# A nanobody on the helical face of a stress responsive A/B barrel domain

## The starting interface

The starting design is a nanobody (VHH) set against the helices of a stress responsive A/B barrel domain from Gammaproteobacteria.

Starting binder: QVQLQESGGGLVQAGGSLRLSCAASGNISSITREGWYRQAPGKEREFVAGITRSGRLVYADSVKGRFTISRDNAKNTVYLQMNSLKPEDTAVYYCAVIILEKGGGSGLYFYWGQGTQVTVSS

Target: MMKHIVLLQFKESLTAQEIKEAFILLEGLGKTIPQIKSFKCGKYDSNEGMNHGFEYGFEIEFDNAEDRDIYLFHPDHVAVAGKVIPLLKNGTDSLMAFDYDPTKGL

In silico complex, binder last:
Amino acid sequence: MMKHIVLLQFKESLTAQEIKEAFILLEGLGKTIPQIKSFKCGKYDSNEGMNHGFEYGFEIEFDNAEDRDIYLFHPDHVAVAGKVIPLLKNGTDSLMAFDYDPTKGL
Amino acid sequence: QVQLQESGGGLVQAGGSLRLSCAASGNISSITREGWYRQAPGKEREFVAGITRSGRLVYADSVKGRFTISRDNAKNTVYLQMNSLKPEDTAVYYCAVIILEKGGGSGLYFYWGQGTQVTVSS
């Protein structure tokens, strides 16, 4: 199993609707990329305040690292990423990706 | 800008082999991923094989075990060795790179080669 976690910090000028449309595009990848086993997303919801400006995130599950890499090479993923990255406050500095296999531990 | 020059396509009988080459020039330092894609008539372009900047090799299931991707860093050239070719492998093969552009207008972009025809006869 491979978890692909992405945290995003959008430009302050974006409306809630524009952010929602970006996540609709991301979720839509599951219709054309069979390696995507699960897609979930949401807004930061903690009083702890330790999110460093990353107020949104999504999570994709893959069966393995190879399927995750096929997703990264997929033309639809690249197209959606090309639409989402320009919406971020500081380009890829406002995107944090963290991938790991939760069945392996440390 | 990145320029891609493909070569190596052609006509081959089923069971045969071909080797495709893709030479990259221009602003190659921003390339994050390099790969081969193919498009048969009336079908969508599909991923075939790829190599990441770190050297990880990735294959579509339909070609795994038959195709091998490799990179010559000195020549900035990516190769696709295609063995045990089947009529179903007939397509235009495109070299592509995925570029990460940094800065205020940063984004992730494909740059595509012009394509090379591979035809596998039965």

Numbering is sequential along each chain and follows no antibody scheme. Every structure here, and every gain, loss or tie in binding, is computed rather than measured.

Binder residues R33, F47, T52, V58 and I98 surround target F73, while R33 and Y37 hydrogen-bond to the backbone of target L72 and F73, respectively. In CDR3, L108 and F110 share target V78, and L100 rests on target T92. Binder R56 and K64 form salt bridges with target D69 and E66.

Each variant carries mutations in the binder and is compared with the parent, the best design up to that point.

## Around target F73 and P75

R33Q+G50N+G107L is predicted to bind much more weakly. The parent's R33 supplies a hydrogen bond and packing, while both glycines only graze the target, at F73 and I85. The variant has no reliable pose, so its contacts cannot be read.

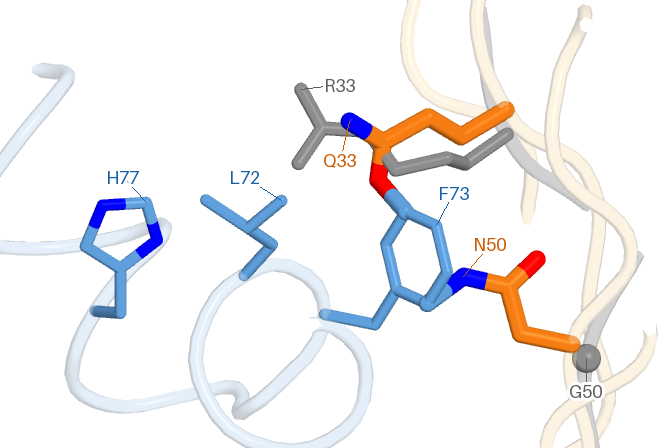
R33Q and G50N near target L72, F73 and H77, with old side chains in gray, new ones in orange and target residues in blue. Here and below, any dashes link polar atoms that lie close in one sampled model; the text follows the consensus of the predictions, so the two can differ.

G50T+V58I+G107D+F110W is also predicted to bind far more weakly, and finds no dependable pose. All four side chains grow, including V58, which already lies against target D69, I70 and F73. Crowding is plausible, but cannot be assigned to one position.

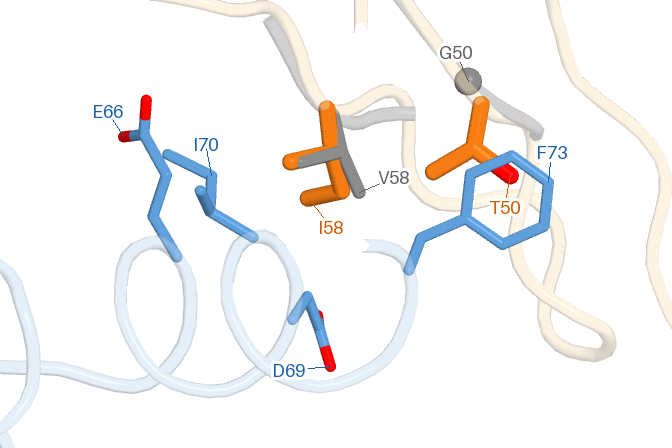
V58I and G50T with target E66, D69, I70 and F73.

With G50A+S106Y+Y109I, predicted binding is again much weaker and the pose unresolved. All three original residues touch the target only lightly. Position 50 has changed in every variant so far, suggesting that even a methyl group may not fit there.

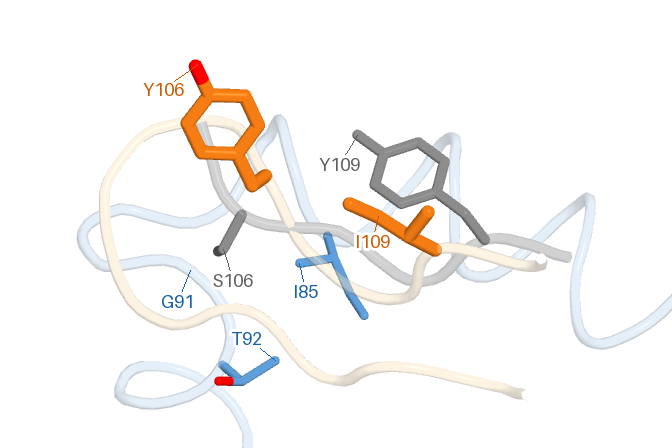
S106Y and Y109I with target I85, G91 and T92.

R33I+R56H+S106M+F110L is predicted to bind far more weakly too. It keeps G50 yet has no credible pose. Removing both arginines gives up the groups that bond to target L72 and D69, which may contribute.

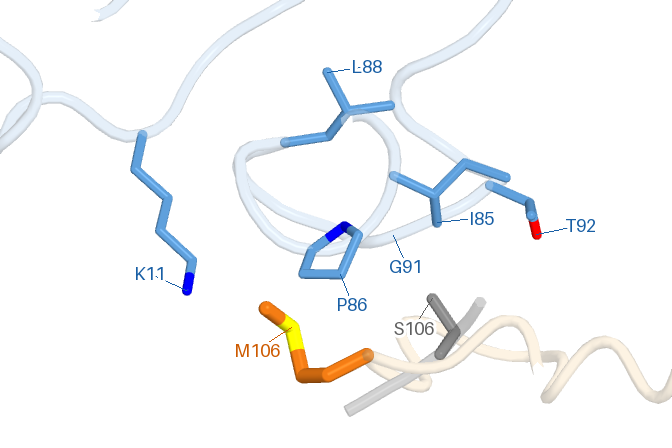
S106M near target I85, P86, G91 and T92.

F110M alone is predicted to bind much more tightly and becomes the parent. Methionine covers target P75 and V78 as phenylalanine did, and binder W112 now also reaches P75. A flexible, unbranched side chain may let this nonpolar patch settle more closely.

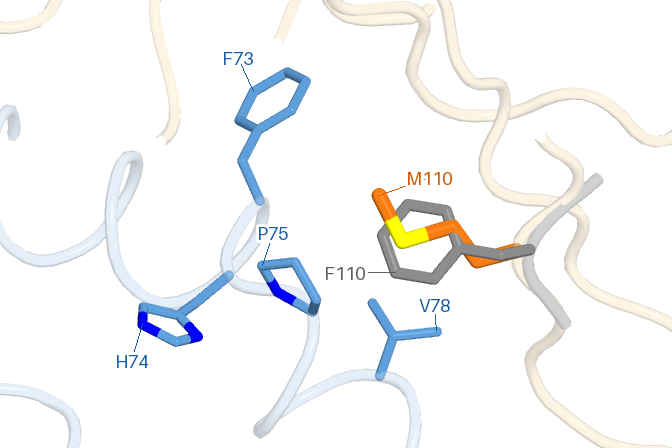
F110M beside target F73, H74, P75 and V78.

## CDR3 and the CDR1 contact with target L72

The variant R33Y+S106M+L108N+Y109L is predicted to bind much more weakly. Tyrosine still lies on target F73 but loses the bond to the L72 backbone, and polar N108 abandons target V78 and A81. New packing by M106 on target P86, and by L109 on target A81 and G82, apparently cannot compensate.

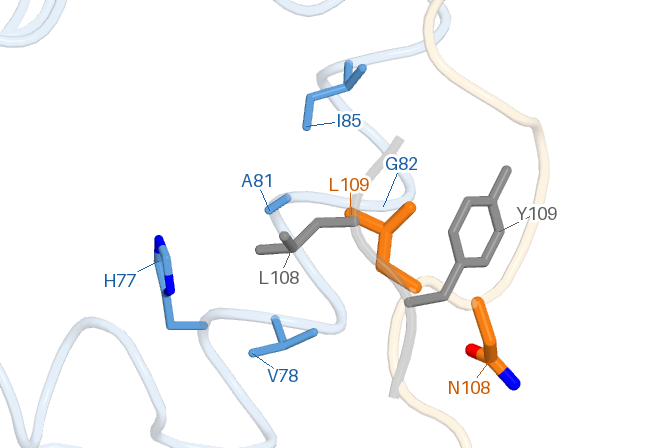
Y109L and L108N with target V78, A81, G82 and I85.

For R33Y+I51F+Y59L, the prediction is weaker binding. The bond to target L72 disappears again, F51 gains nothing and L59 loses a faint contact with target I70. Binder F47 and V58 leave target F73, and L100 leaves target T92. These losses seem to outweigh the gains of V58 on target I70 and S106 at the target T92 backbone.

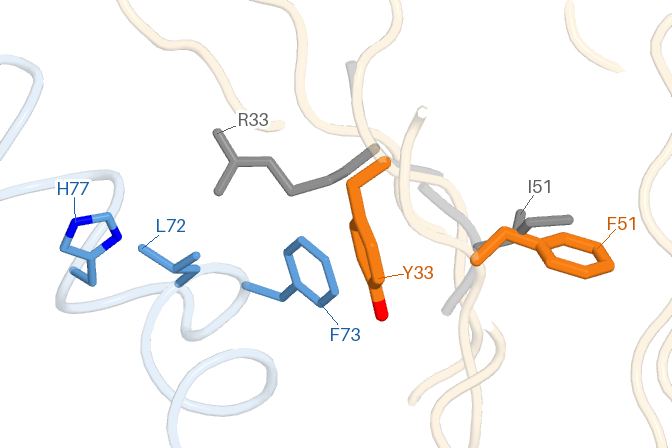
R33Y and I51F near target L72, F73 and H77.

G104P is predicted to bind about as tightly as the parent, which is retained. Neither residue contacts the target steadily, and the loop appears to tolerate the stiffer proline.

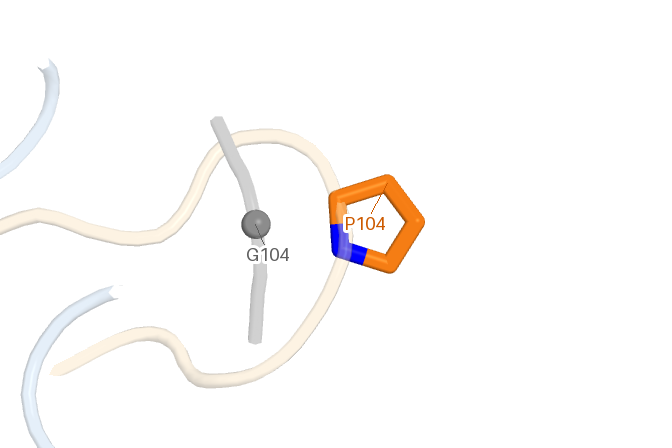
G104P, with the old binder laid onto the new pose and no target residue close enough to draw.

R56K+S106I+G107T is predicted to bind more tightly and is carried forward. Lysine preserves the salt bridge to target D69, though it too lies near the like-charged target R68. I106 turns a glancing contact into packing on target I85 and G91, and T107 hydrogen-bonds to the target G82 backbone. These additions may outweigh binder L108 leaving target A81 and binder D61 nearing the acidic target E66, but no mutation is tested alone.

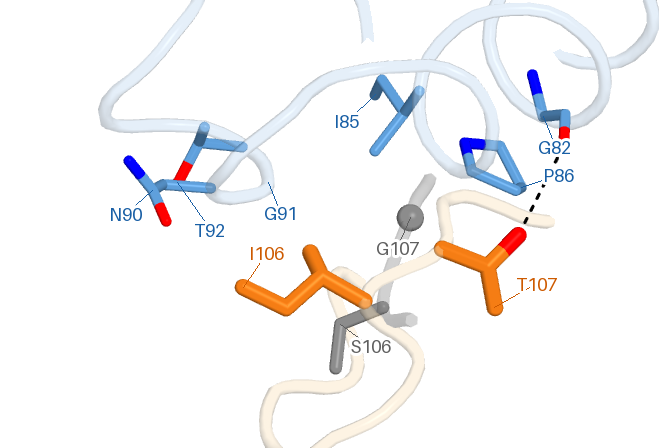
S106I and G107T with target G82, I85, P86 and G91.

## CDR2 and the rim of the site

R33S+G50S+V58S+I106V is predicted to bind far more weakly, with no trustworthy pose. Serine is probably too short to replace R33 at target L72 and too polar to replace V58 against target I70 and F73. G50 is also lost again.

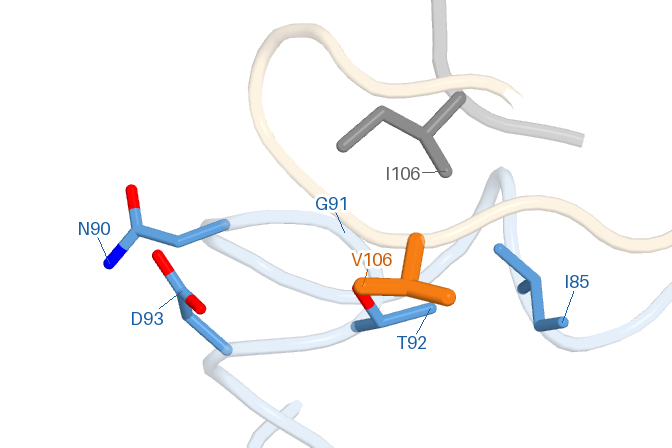
I106V near target I85, G91 and T92, with the variant laid onto the earlier design's pose.

Much weaker binding is likewise predicted for I51T+Y59I+I98T+T107I. T98 keeps target V78 but loses F73, and I107, lacking a hydroxyl, loses the bond to target G82. Binder R33 also releases the target L72 backbone, and T52 leaves target F73. Extra packing by L108 on target A81 and G82 seems a poor exchange for this erosion of the centre.

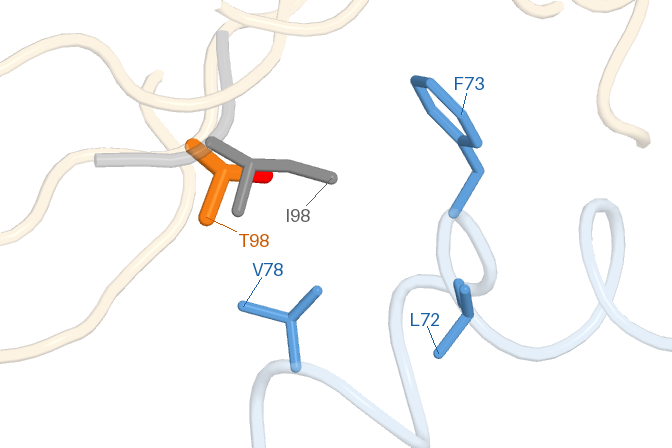
I98T beside target L72, F73 and V78.

T32I+T52Q+K102L+I106V is predicted to bind more tightly and becomes the parent. The longer Q52 keeps target F73 while hydrogen-bonding to target D69, and binder R33 adds packing on target L72. I32 makes no steady contact, L102 skims target T92, and V106 trades packing on target I85 and G91 for a light touch on P86. Q52 is a plausible source of the gain, although it is not isolated.

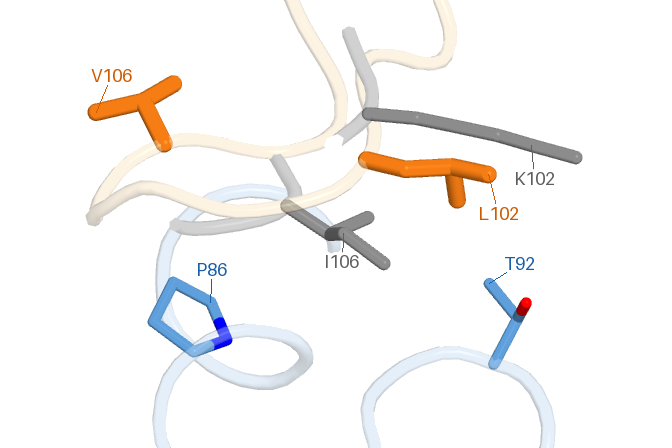
I106V and K102L near target P86 and T92, with the old binder laid onto the new pose.

E34T leaves predicted binding essentially unchanged and is not kept. Both side chains merely brush target F73, so the charge here seems to matter little.

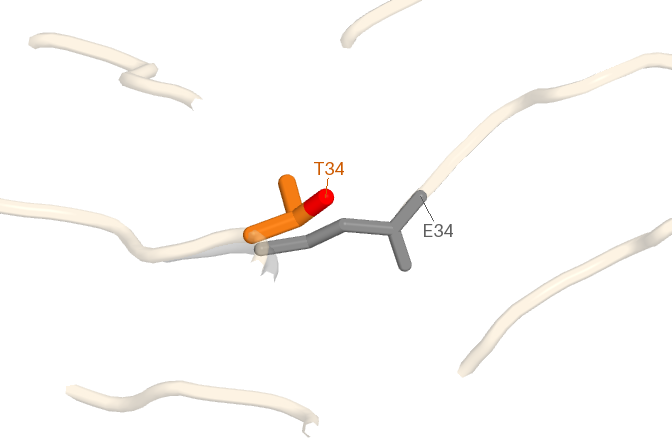
E34T, with no target residue close enough to draw.

## The pocket between target L72 and V78

R33K+K56R+T107G+Y109F is predicted to bind more weakly. Lysine keeps the charge at position 33 and the contact with target F73, but loses both packing and hydrogen bonding at target L72. Binder V58 also leaves target I70. In this parent, K56 no longer contacts the target steadily and T107 only grazes it. R56 restores the salt bridge to target D69 without rescuing the variant.

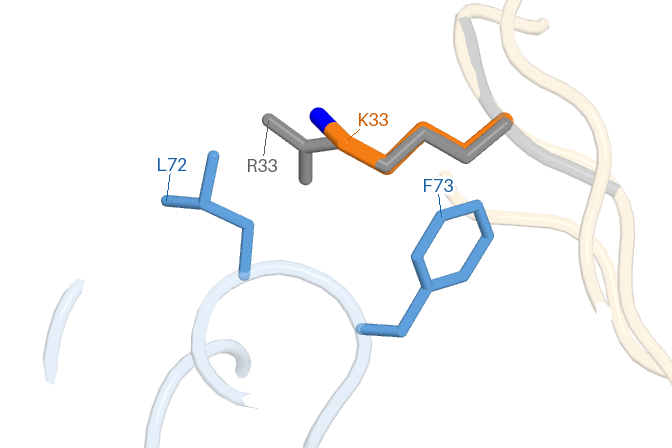
R33K beside target L72 and F73.

I98V+G105A+V106H is predicted to bind more weakly as well. H106 packs on target G91 and hydrogen-bonds to the backbone and side chain of target T92, while binder T107 settles on target P86. However, the shorter V98 loses target F73, and L108 loses target V78. Central packing may be worth more than these bonds at the rim.

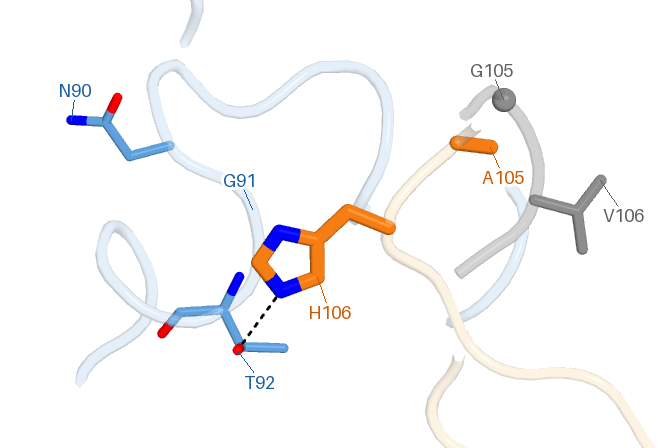
V106H and G105A near target N90, G91 and T92, with the old binder laid onto the new pose.

For E34D+G50D+I98L+G105R, predicted binding is far weaker and no convincing pose emerges. The variant puts a charge at position 50, beside target F73, and alters the branching of I98, which spans target F73 and V78. Either could disturb the fit.

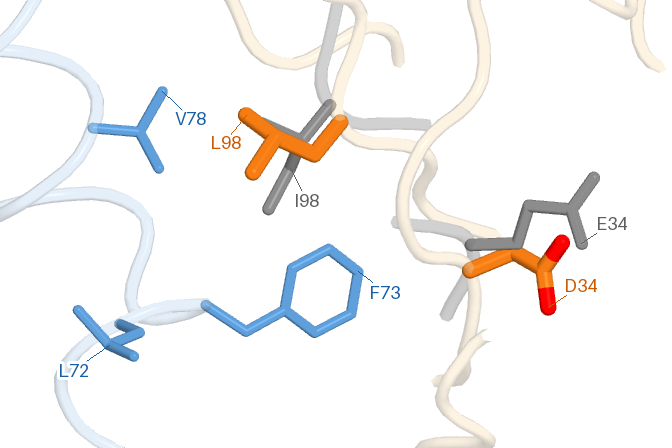
I98L and E34D near target L72, F73 and V78.

R33L on its own is predicted to bind more weakly. Leucine packs on target F73 but neither touches L72 nor can donate a side-chain hydrogen bond, and binder L108 regaining target A81 does not offset this. The single mutation supports a specific role for arginine, whose long stem can pack while its guanidinium reaches the backbone.

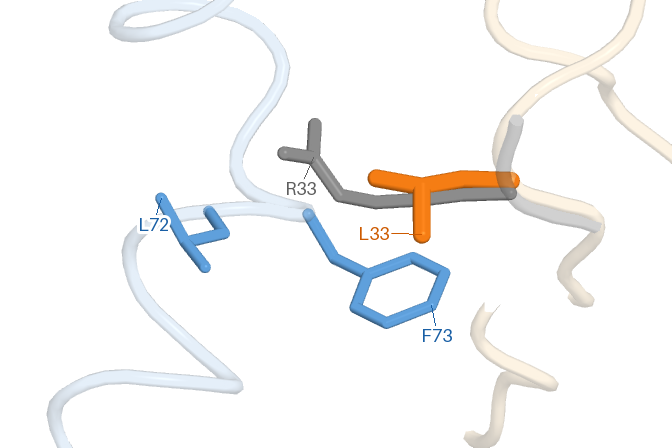
R33L beside target L72 and F73.

I51V+I98F+G105H is predicted to bind more weakly. F98 retains target F73 and V78, H105 gains target P86, and V51 remains marginal. Yet binder R33 loses both contacts with target L72, and V58 loses target I70, perhaps because the larger ring displaces its neighbours.

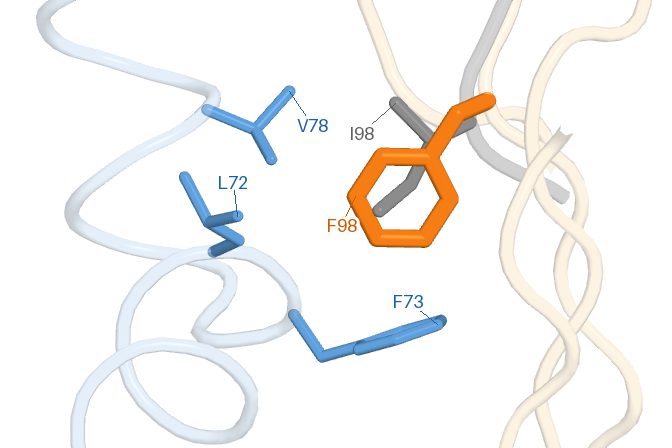
I98F beside target L72, F73 and V78.

## The resulting interface

The best design carries T32I+T52Q+R56K+K102L+S106V+G107T+F110M relative to the start. It is predicted to bind much more tightly than the starting design, with a confidently modelled interface.

Final binder: QVQLQESGGGLVQAGGSLRLSCAASGNISSIIREGWYRQAPGKEREFVAGIQRSGKLVYADSVKGRFTISRDNAKNTVYLQMNSLKPEDTAVYYCAVIILELGGGVTLYMYWGQGTQVTVSS

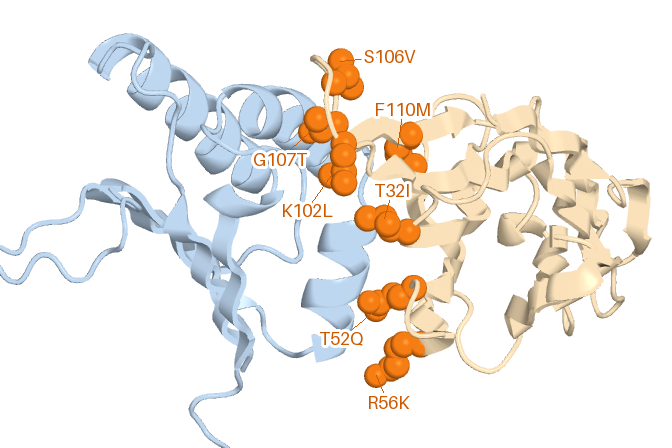
The whole final complex, with the target in pale blue, the binder in pale orange and side chains that differ from the start as orange spheres.

## What the predictions favor

The predictions favor enclosing target F73 with binder R33, Y37, F47, Q52, V58 and I98. Position 33 is best served by arginine, which also bonds to the target L72 backbone, while Y37 bonds to the F73 backbone. Positions 47 and 58 supply nonpolar cover for target I70, and glutamine at 52 offers a hydrogen bond to target D69.

Target P75 and V78 suit hydrophobic side chains of well-matched shape: I98, L108, W112 and especially M110, the only isolated improvement. Binder L100 adds packing on target T92, whereas positions 34 and 104 tolerate the substitutions tried.

The predictions argue against replacing R33, and against trading central packing for contacts at the rim. They also favor keeping G50 and I98, although neither is ever mutated alone. Every variant altered at 98 is predicted to bind more weakly, and every variant with a side chain at 50 loses a reliable pose.